Q: The target is an HTH marR-type domain-containing protein from Bacillales.

Target sequence: MNMKRNDYHLDDSLGYKLFQASRLMNSRLNRNFKDNDFNLSYEQWQVLSRLFDEDGQTQNQLAIRNERDQAGISRLIDNLIKRNLVRRVPQKDDRRVNLIYLTEETKAVQHELEALATMTINQASMNIDPKELEITLRILDQIRKNLE

Starting binder: SRVEYNVENAKRNIEVFIEAVRFHLEAIAELTRELAKAGGEERERIRRKLEQAKKRLALSFKVLGQLFRVALQSIRWAMKQEREERRRRGQ

Predicted complex (target, then binder):
């Protein structure tokens, strides 16, 4: 006796489509950075992008804003420090707290990095009606709310 | 419209390029002034920074070419879509 299967098909599932789209966008961003003499992962770009918006954040603030645990964000920051992309500065009012700042090297290429990130989005959204893209983004926001 | 949206995106990309070029040209100008006054080890340090700034300016133009190509492609697509919509409505 065969039980009736649900209509779940992996290739058509929301989860699979989100996973593949995200993977391909991340891969394209990495390639666009590498082709222009940057070696940045998407996670490293997320940290730099947060600091471009507001320099001088704690490691905890960066962990919260990027939805990562403390160990994960610590490894990303240590790698960025080793590569002279960010630096750690003790907070004036509490020297036990360290603030993460962009280096002058990173500030010098901010516009190029942001342009390449924007280019990646434009490449991924090419041939998509802007109204449909806007709806899609709202749907993605709702999906996140439903799962929080 | 799709065309207007994609043109506005292209304008934002051009503004980013202008800012990148301006930033690197200003850095080159400042380093050139510093080089004129420097001697010894200071002069060699400034010369290395100047070469770095020139490389970053070249990078800006390389990135611009890529941005421009993507922007033109998106505008062309949007124009094609609006022509096809007009034809369908006009029939």
């Amino acid at each position: 006796m065969n039980m009736k299967r649900n209509d779940y098909h992996l290739d058509d599932s929301l989860g699979y489509k989100l996973f593949q789209a995200s993977r391909l966008m991340n891969s394209r961003l990495n390639r666009n950075f590498k082709d222009n003499d940057f070696n940045l992962s998407y996670e490293q770009w997320q940290v730099l992008s947060r600091l471009f918006d507001e320099d001088g954040q704690t490691q905890n603030q960066l962990a919260i804003r990027n939805e990562r645990d403390q160990a994960g964000i610590s490894r990303l920051i240590d790698n960025l420090i080793k590569r002279n992309l960010v630096r750690r500065v003790p907070q004036k009012d509490d020297r036990r707290v360290n603030l993460i700042y962009l280096t002058e090297e990173t500030k010098a290429v901010q516009h190029e990095l942001e342009a390449l990130a924007t280019m990646t989005i434009n490449q991924a959204s090419m041939n998509i009606d802007p109204k449909e893209l806007e709806i899609t983004l709202r749907i993605l926001d709702q999906i996140r709310k439903n799962l929080e | 419209s799709r065309v207007e949206y994609n043109v506005e995106n292209a304008k934002r990309n051009i503004e980013v390029f202008i800012e990148a070029v301006r930033f690197h040209l200003e850095a080159i100008a400042e380093l050139t002034r510093e080089l004129a006054k420097a001697g010894g080890e200071e002069r060699e340090r400034i010369r290395r920074k100047l070469e770095q700034a020139k490389k970053r300016l070249a990078l800006s133009f390389k990135v611009l070419g890529q941005l421009f190509r993507v922007a033109l492609q998106s505008i062309r697509w949007a124009m094609k879509q609006e022509r096809e919509e007009r034809r369908r409505r006009g029939q």

A: Every structure and outcome here comes from computation, not from measurement.

Q: What does R56N do in the binder's second helix?

A: Computed binding goes up, and this mutant becomes the incumbent. Arg56 lies against the target's Ala108 and Val109, whereas the shorter Asn56 only grazes them. Binder Lys62 also gains contact with target Asn36. Less bulk here may let the helix settle better.

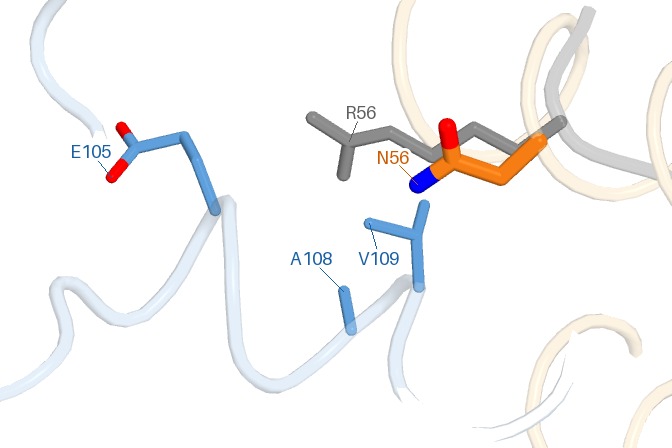
R56N is shown with the old side chain in gray, the new one in orange, and target Glu105, Ala108 and Val109 in blue. The close-ups each come from a single predicted structure, whose polar contacts are dashed; only those that persist from model to model count as bonds in the text.

Q: How about K62H, further along that helix?

A: Predicted binding is reduced, so lysine stays. Lys62 hydrogen-bonds to the backbone of target Asp35 and rests against Asn36. Histidine trades both for a hydrogen bond to Asn36, perhaps because it lacks lysine's reach and dependable positive charge.

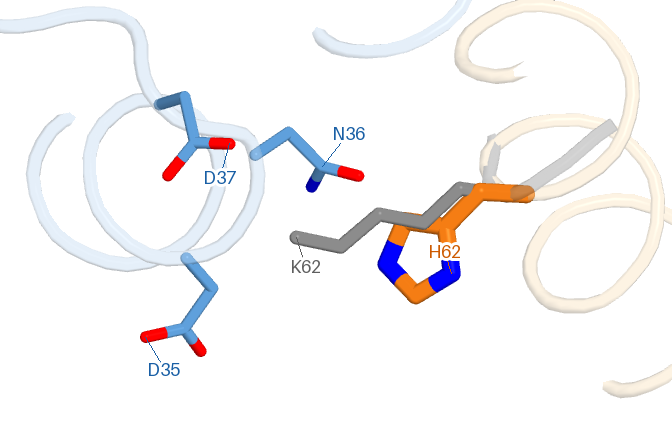
K62H is shown beside target Asp35, Asn36 and Asp37.

Q: What happens with W77E, late in the second helix?

A: Predicted affinity rises, and the mutation is kept. Trp77 touches and hydrogen-bonds to target Asn127. Glu77 retains a hydrogen bond there and adds packing against Met126, which may explain the gain.

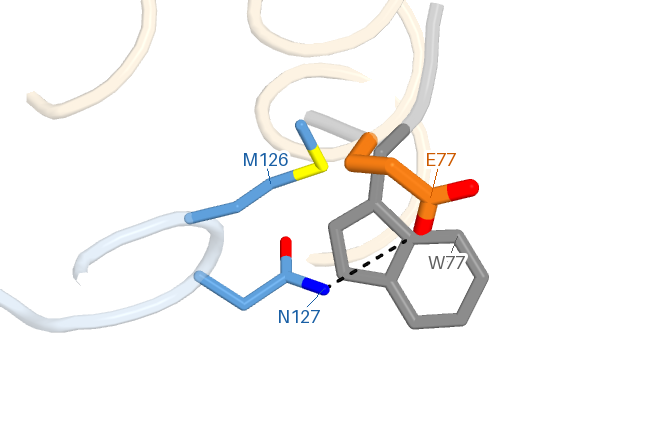
W77E appears with target Met126 and Asn127.

Q: And Q66I, in the middle of that helix?

A: Computed binding goes down sharply, so Gln66 remains. Both side chains meet target Met119, but isoleucine cannot make glutamine's hydrogen bond to Asn36. Binder Glu77 also loses its bond to target Asn127. The glutamine's amide probably helps anchor the helix.

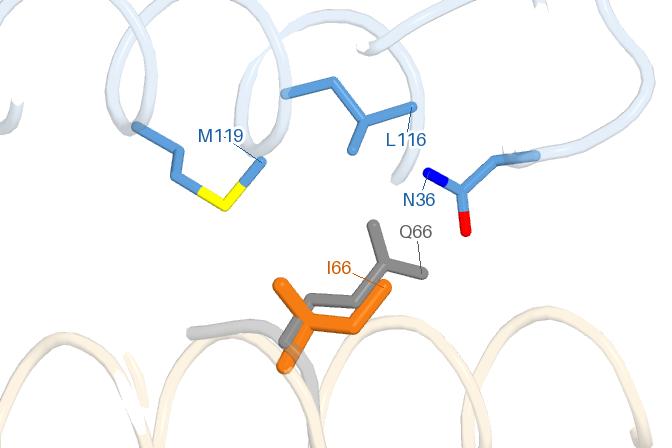
Q66I is drawn among target Asn36, Leu116 and Met119.

Q: What does E77L do?

A: Predicted binding is essentially unchanged, and the incumbent keeps Glu77. Leucine still lies against target Met126 but has no hydrogen bond to Asn127. This suggests that the Met126 contact, which tryptophan lacks, matters more than that bond or a negative charge.

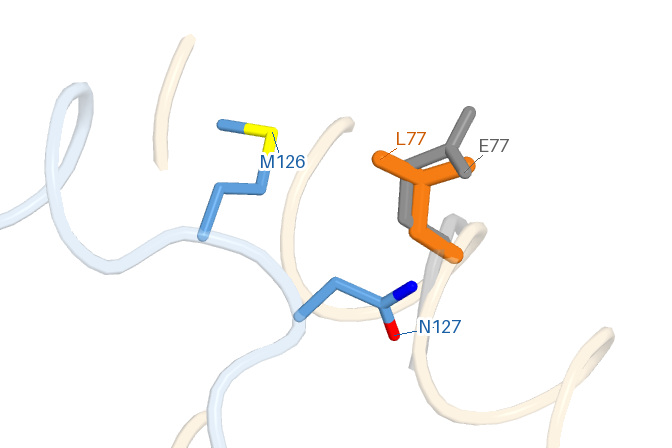
E77L is shown next to target Met126 and Asn127.

Q: How does N56L fare?

A: The predicted effect is negative, so Asn56 stays. Leucine presses on target Val109, and the binder's first helix picks up some contacts. However, binder Val16 loses target His111, and binder Ser60 loses its hydrogen bond to target Glu112. As with arginine, more bulk here may shift the binder into a less favorable position.

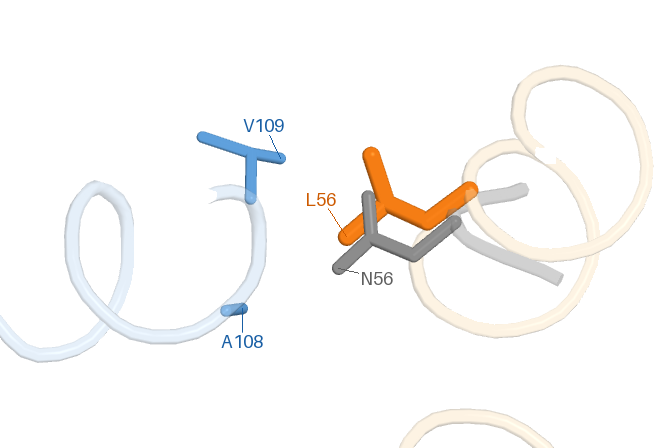
N56L appears beside target Ala108 and Val109.

Q: What about V63H, midway along the second helix?

A: Predicted affinity falls steeply, and valine is retained. Val63 nestles against the target's Glu112 and Leu116. The mutant cannot be placed reliably on the target, so its contacts are unknown. A larger, polar ring plausibly fits this spot poorly.

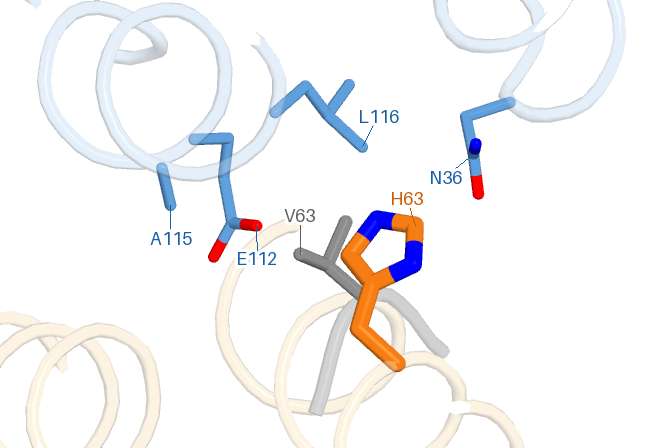
V63H is drawn with target Asn36, Glu112, Ala115 and Leu116.

Q: Does N13G, in the first helix, change anything?

A: Computed binding holds about level, and the incumbent stands. Asn13 only skims target Thr118 and Asn122, while glycine makes no lasting contact, so there seems to be little to lose.

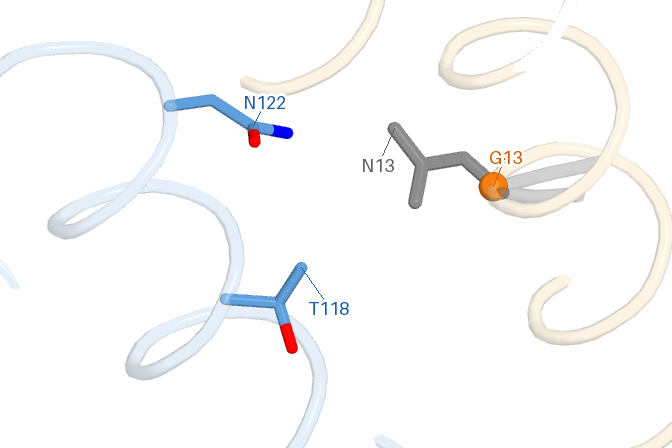
N13G is shown near target Thr118 and Asn122.

Q: Back on the second helix, what comes of V70Y?

A: Predicted binding is reduced, so Val70 stays. Valine sits against target Met119 and Gln123. Tyrosine reaches Asn122, Gln123 and Met126, hydrogen-bonding to the backbone of the first two. Meanwhile binder Lys62, Gln66 and Leu67 lose packing against target Asn36, Met119 and Ala115, respectively. The big ring apparently gains contacts at its neighbors' expense.

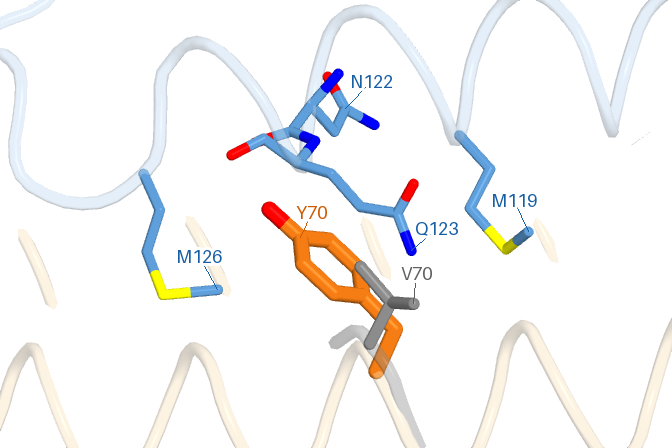
V70Y appears among target Met119, Asn122, Gln123 and Met126.

Q: And L67I, one turn earlier?

A: The predicted effect is roughly neutral, and leucine remains. Leu67 rests on target Ala115 and Met119, which isoleucine hardly reaches. The contacts do not explain why that loosening costs so little.

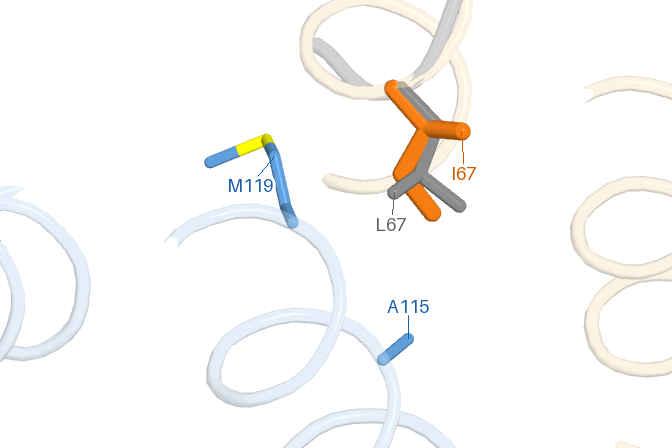
L67I is drawn beside target Ala115 and Met119.

Q: What does L64F do on the same helix?

A: Computed binding goes up substantially, making this mutant the incumbent. Leu64 has no persistent contact with the target, but Phe64 lies against its His111 and Ala115. Binder Ser60, Val63 and Leu67 gain packing against target Glu112, Asn36 and Thr118, respectively, although binder Glu77 loses its hydrogen bond to target Asn127. The flat aromatic ring probably fills a gap that leucine leaves open.

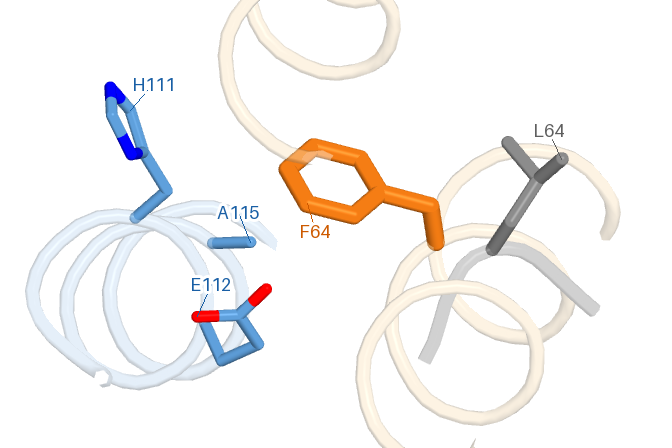
L64F is shown with target His111, Glu112 and Ala115.

Q: How about E19H, in the first helix?

A: Predicted affinity hardly moves, so Glu19 is kept. Histidine leans on target His111, which glutamate only brushes, and binder Phe64 gains contact with target Glu112. These additions evidently count for little.

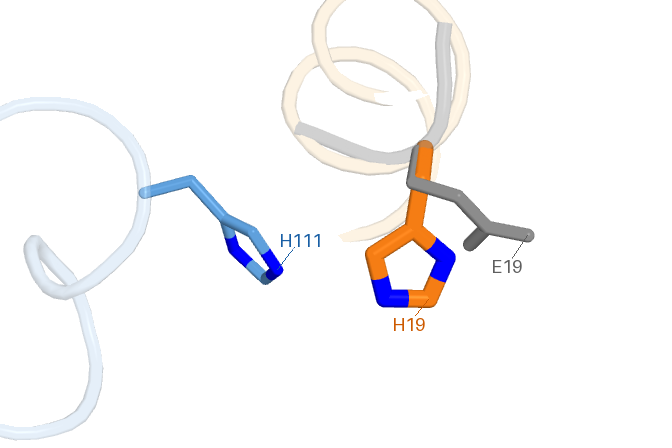
E19H appears next to target His111.

Q: What happens with K62R?

A: Predicted binding is about the same, and Lys62 stays. Arginine swaps lysine's contacts with target Asp35 and Asn36 for a salt bridge to Asp37, while binder Leu59 loses touch with target Asn36. Either long, positive side chain seems to suit this acidic stretch.

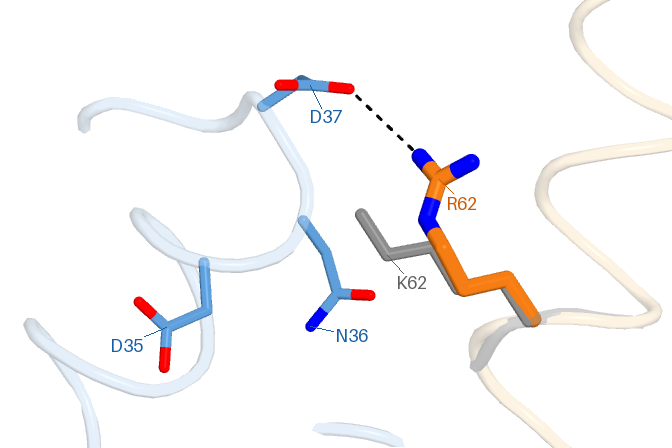
K62R is drawn with target Asp35, Asn36 and Asp37.

Q: What is the effect of V70S?

A: Computed binding goes down, and the mutation is dropped. In the incumbent, Val70 touches target Met119, Asn122 and Gln123. Serine keeps only Met119, and is probably too small and polar to fill the site.

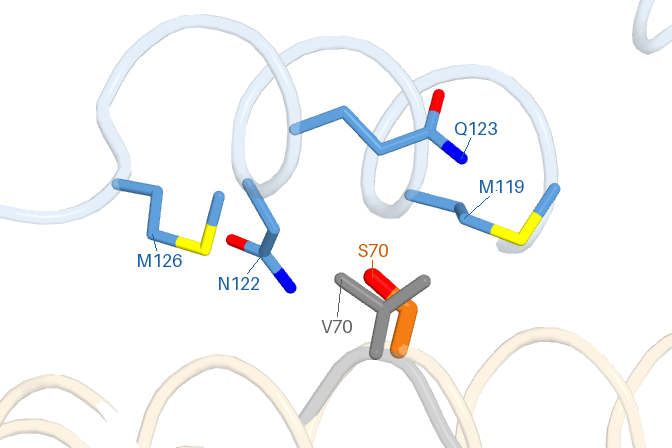
V70S is shown among target Met119, Asn122, Gln123 and Met126.

Q: How does V63I compare with the incumbent?

A: The predicted effect is negligible, so Val63 remains. Both residues contact target Asn36, Glu112 and Leu116, and in the mutant binder His24 adds packing against that glutamate. The site appears to tolerate a slightly larger side chain that stays branched and nonpolar.

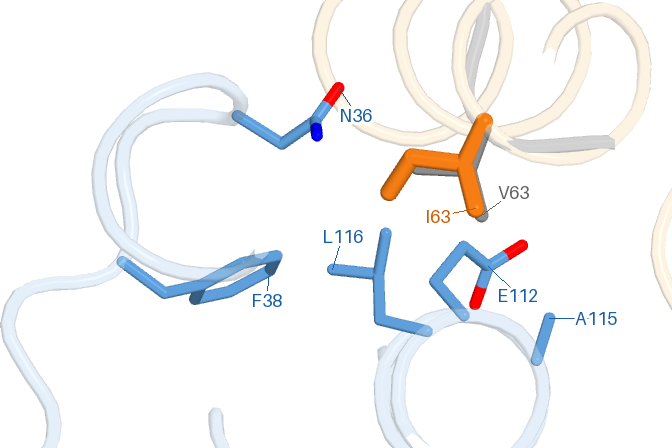
V63I appears with target Asn36, Phe38, Glu112, Ala115 and Leu116.

Q: And N13Q?

A: Predicted binding is effectively unchanged, and Asn13 stays. Although longer, glutamine makes the same glancing contact with target Thr118 and Asn122. Together with the glycine result, this suggests that the position contributes little.

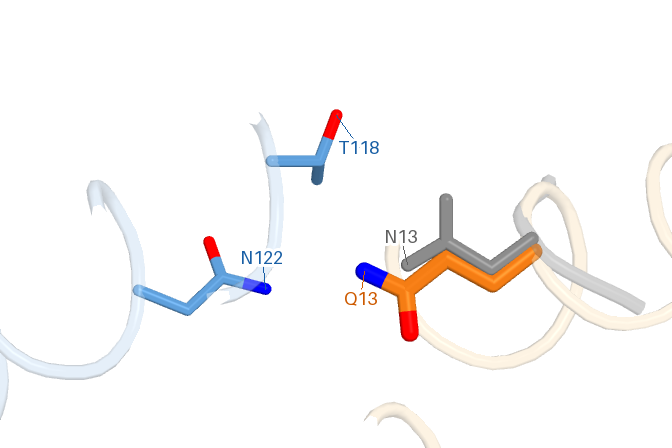
N13Q is drawn near target Thr118 and Asn122.

Q: What does V70Q do?

A: Predicted affinity falls, so the incumbent keeps valine. Glutamine still touches target Met119 and Asn122, adding hydrogen bonds to Asn122 and the Met119 backbone, but gives up Gln123. Binder Gln66 loses target Met119, and binder Leu67 loses target Ala115 and Thr118. As with tyrosine, new hydrogen bonds seem not to repay the disturbed packing.

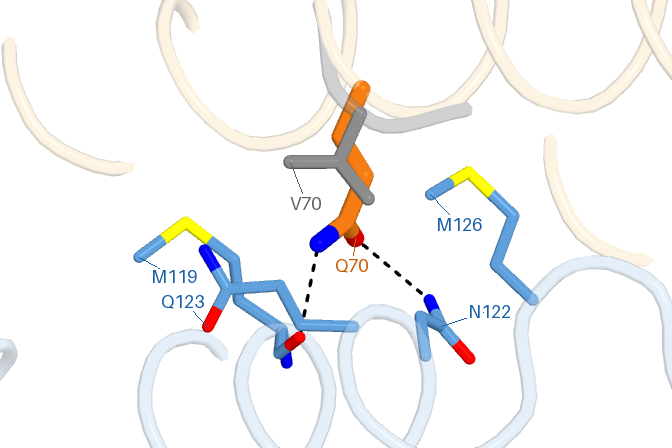
V70Q is shown beside target Met119, Asn122, Gln123 and Met126.

Q: Which design ranks best overall?

A: The one carrying R56N, W77E and L64F, whose predicted binding is greatly improved over the start.

Its sequence: SRVEYNVENAKRNIEVFIEAVRFHLEAIAELTRELAKAGGEERERIRRKLEQAKKNLALSFKVFGQLFRVALQSIREAMKQEREERRRRGQ

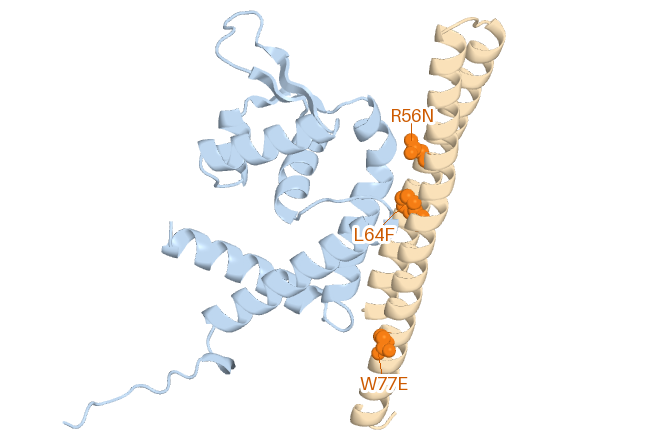
The whole final complex shows the target in pale blue and the binder in pale orange, with side chains that differ from the start as orange spheres.

Q: So what does this target want from a binder?

A: The predictions favor a nonpolar core on the binder's second helix. That means an aromatic Phe64 against target His111 and Ala115, valine or isoleucine at 63 against target Leu116, and a compact Val70 against target Met119, Asn122 and Gln123. Leucine and isoleucine serve about equally at 67.

Around that core, they favor Gln66 hydrogen-bonding to target Asn36, and lysine or arginine at 62 near target Asp35 and Asp37. They also prefer a modest Asn56, and glutamate or leucine at 77 touching target Met126. Binder His24 and Ser60 hydrogen-bond to target Glu112, and binder Arg2 pairs with target Asp129, though no mutant tests these directly.

The predictions disfavor histidine at 62 or 63, isoleucine at 66, arginine or leucine at 56, and tryptophan at 77. At 70, they disfavor both a small polar side chain and larger ones that gain hydrogen bonds while loosening the packing nearby.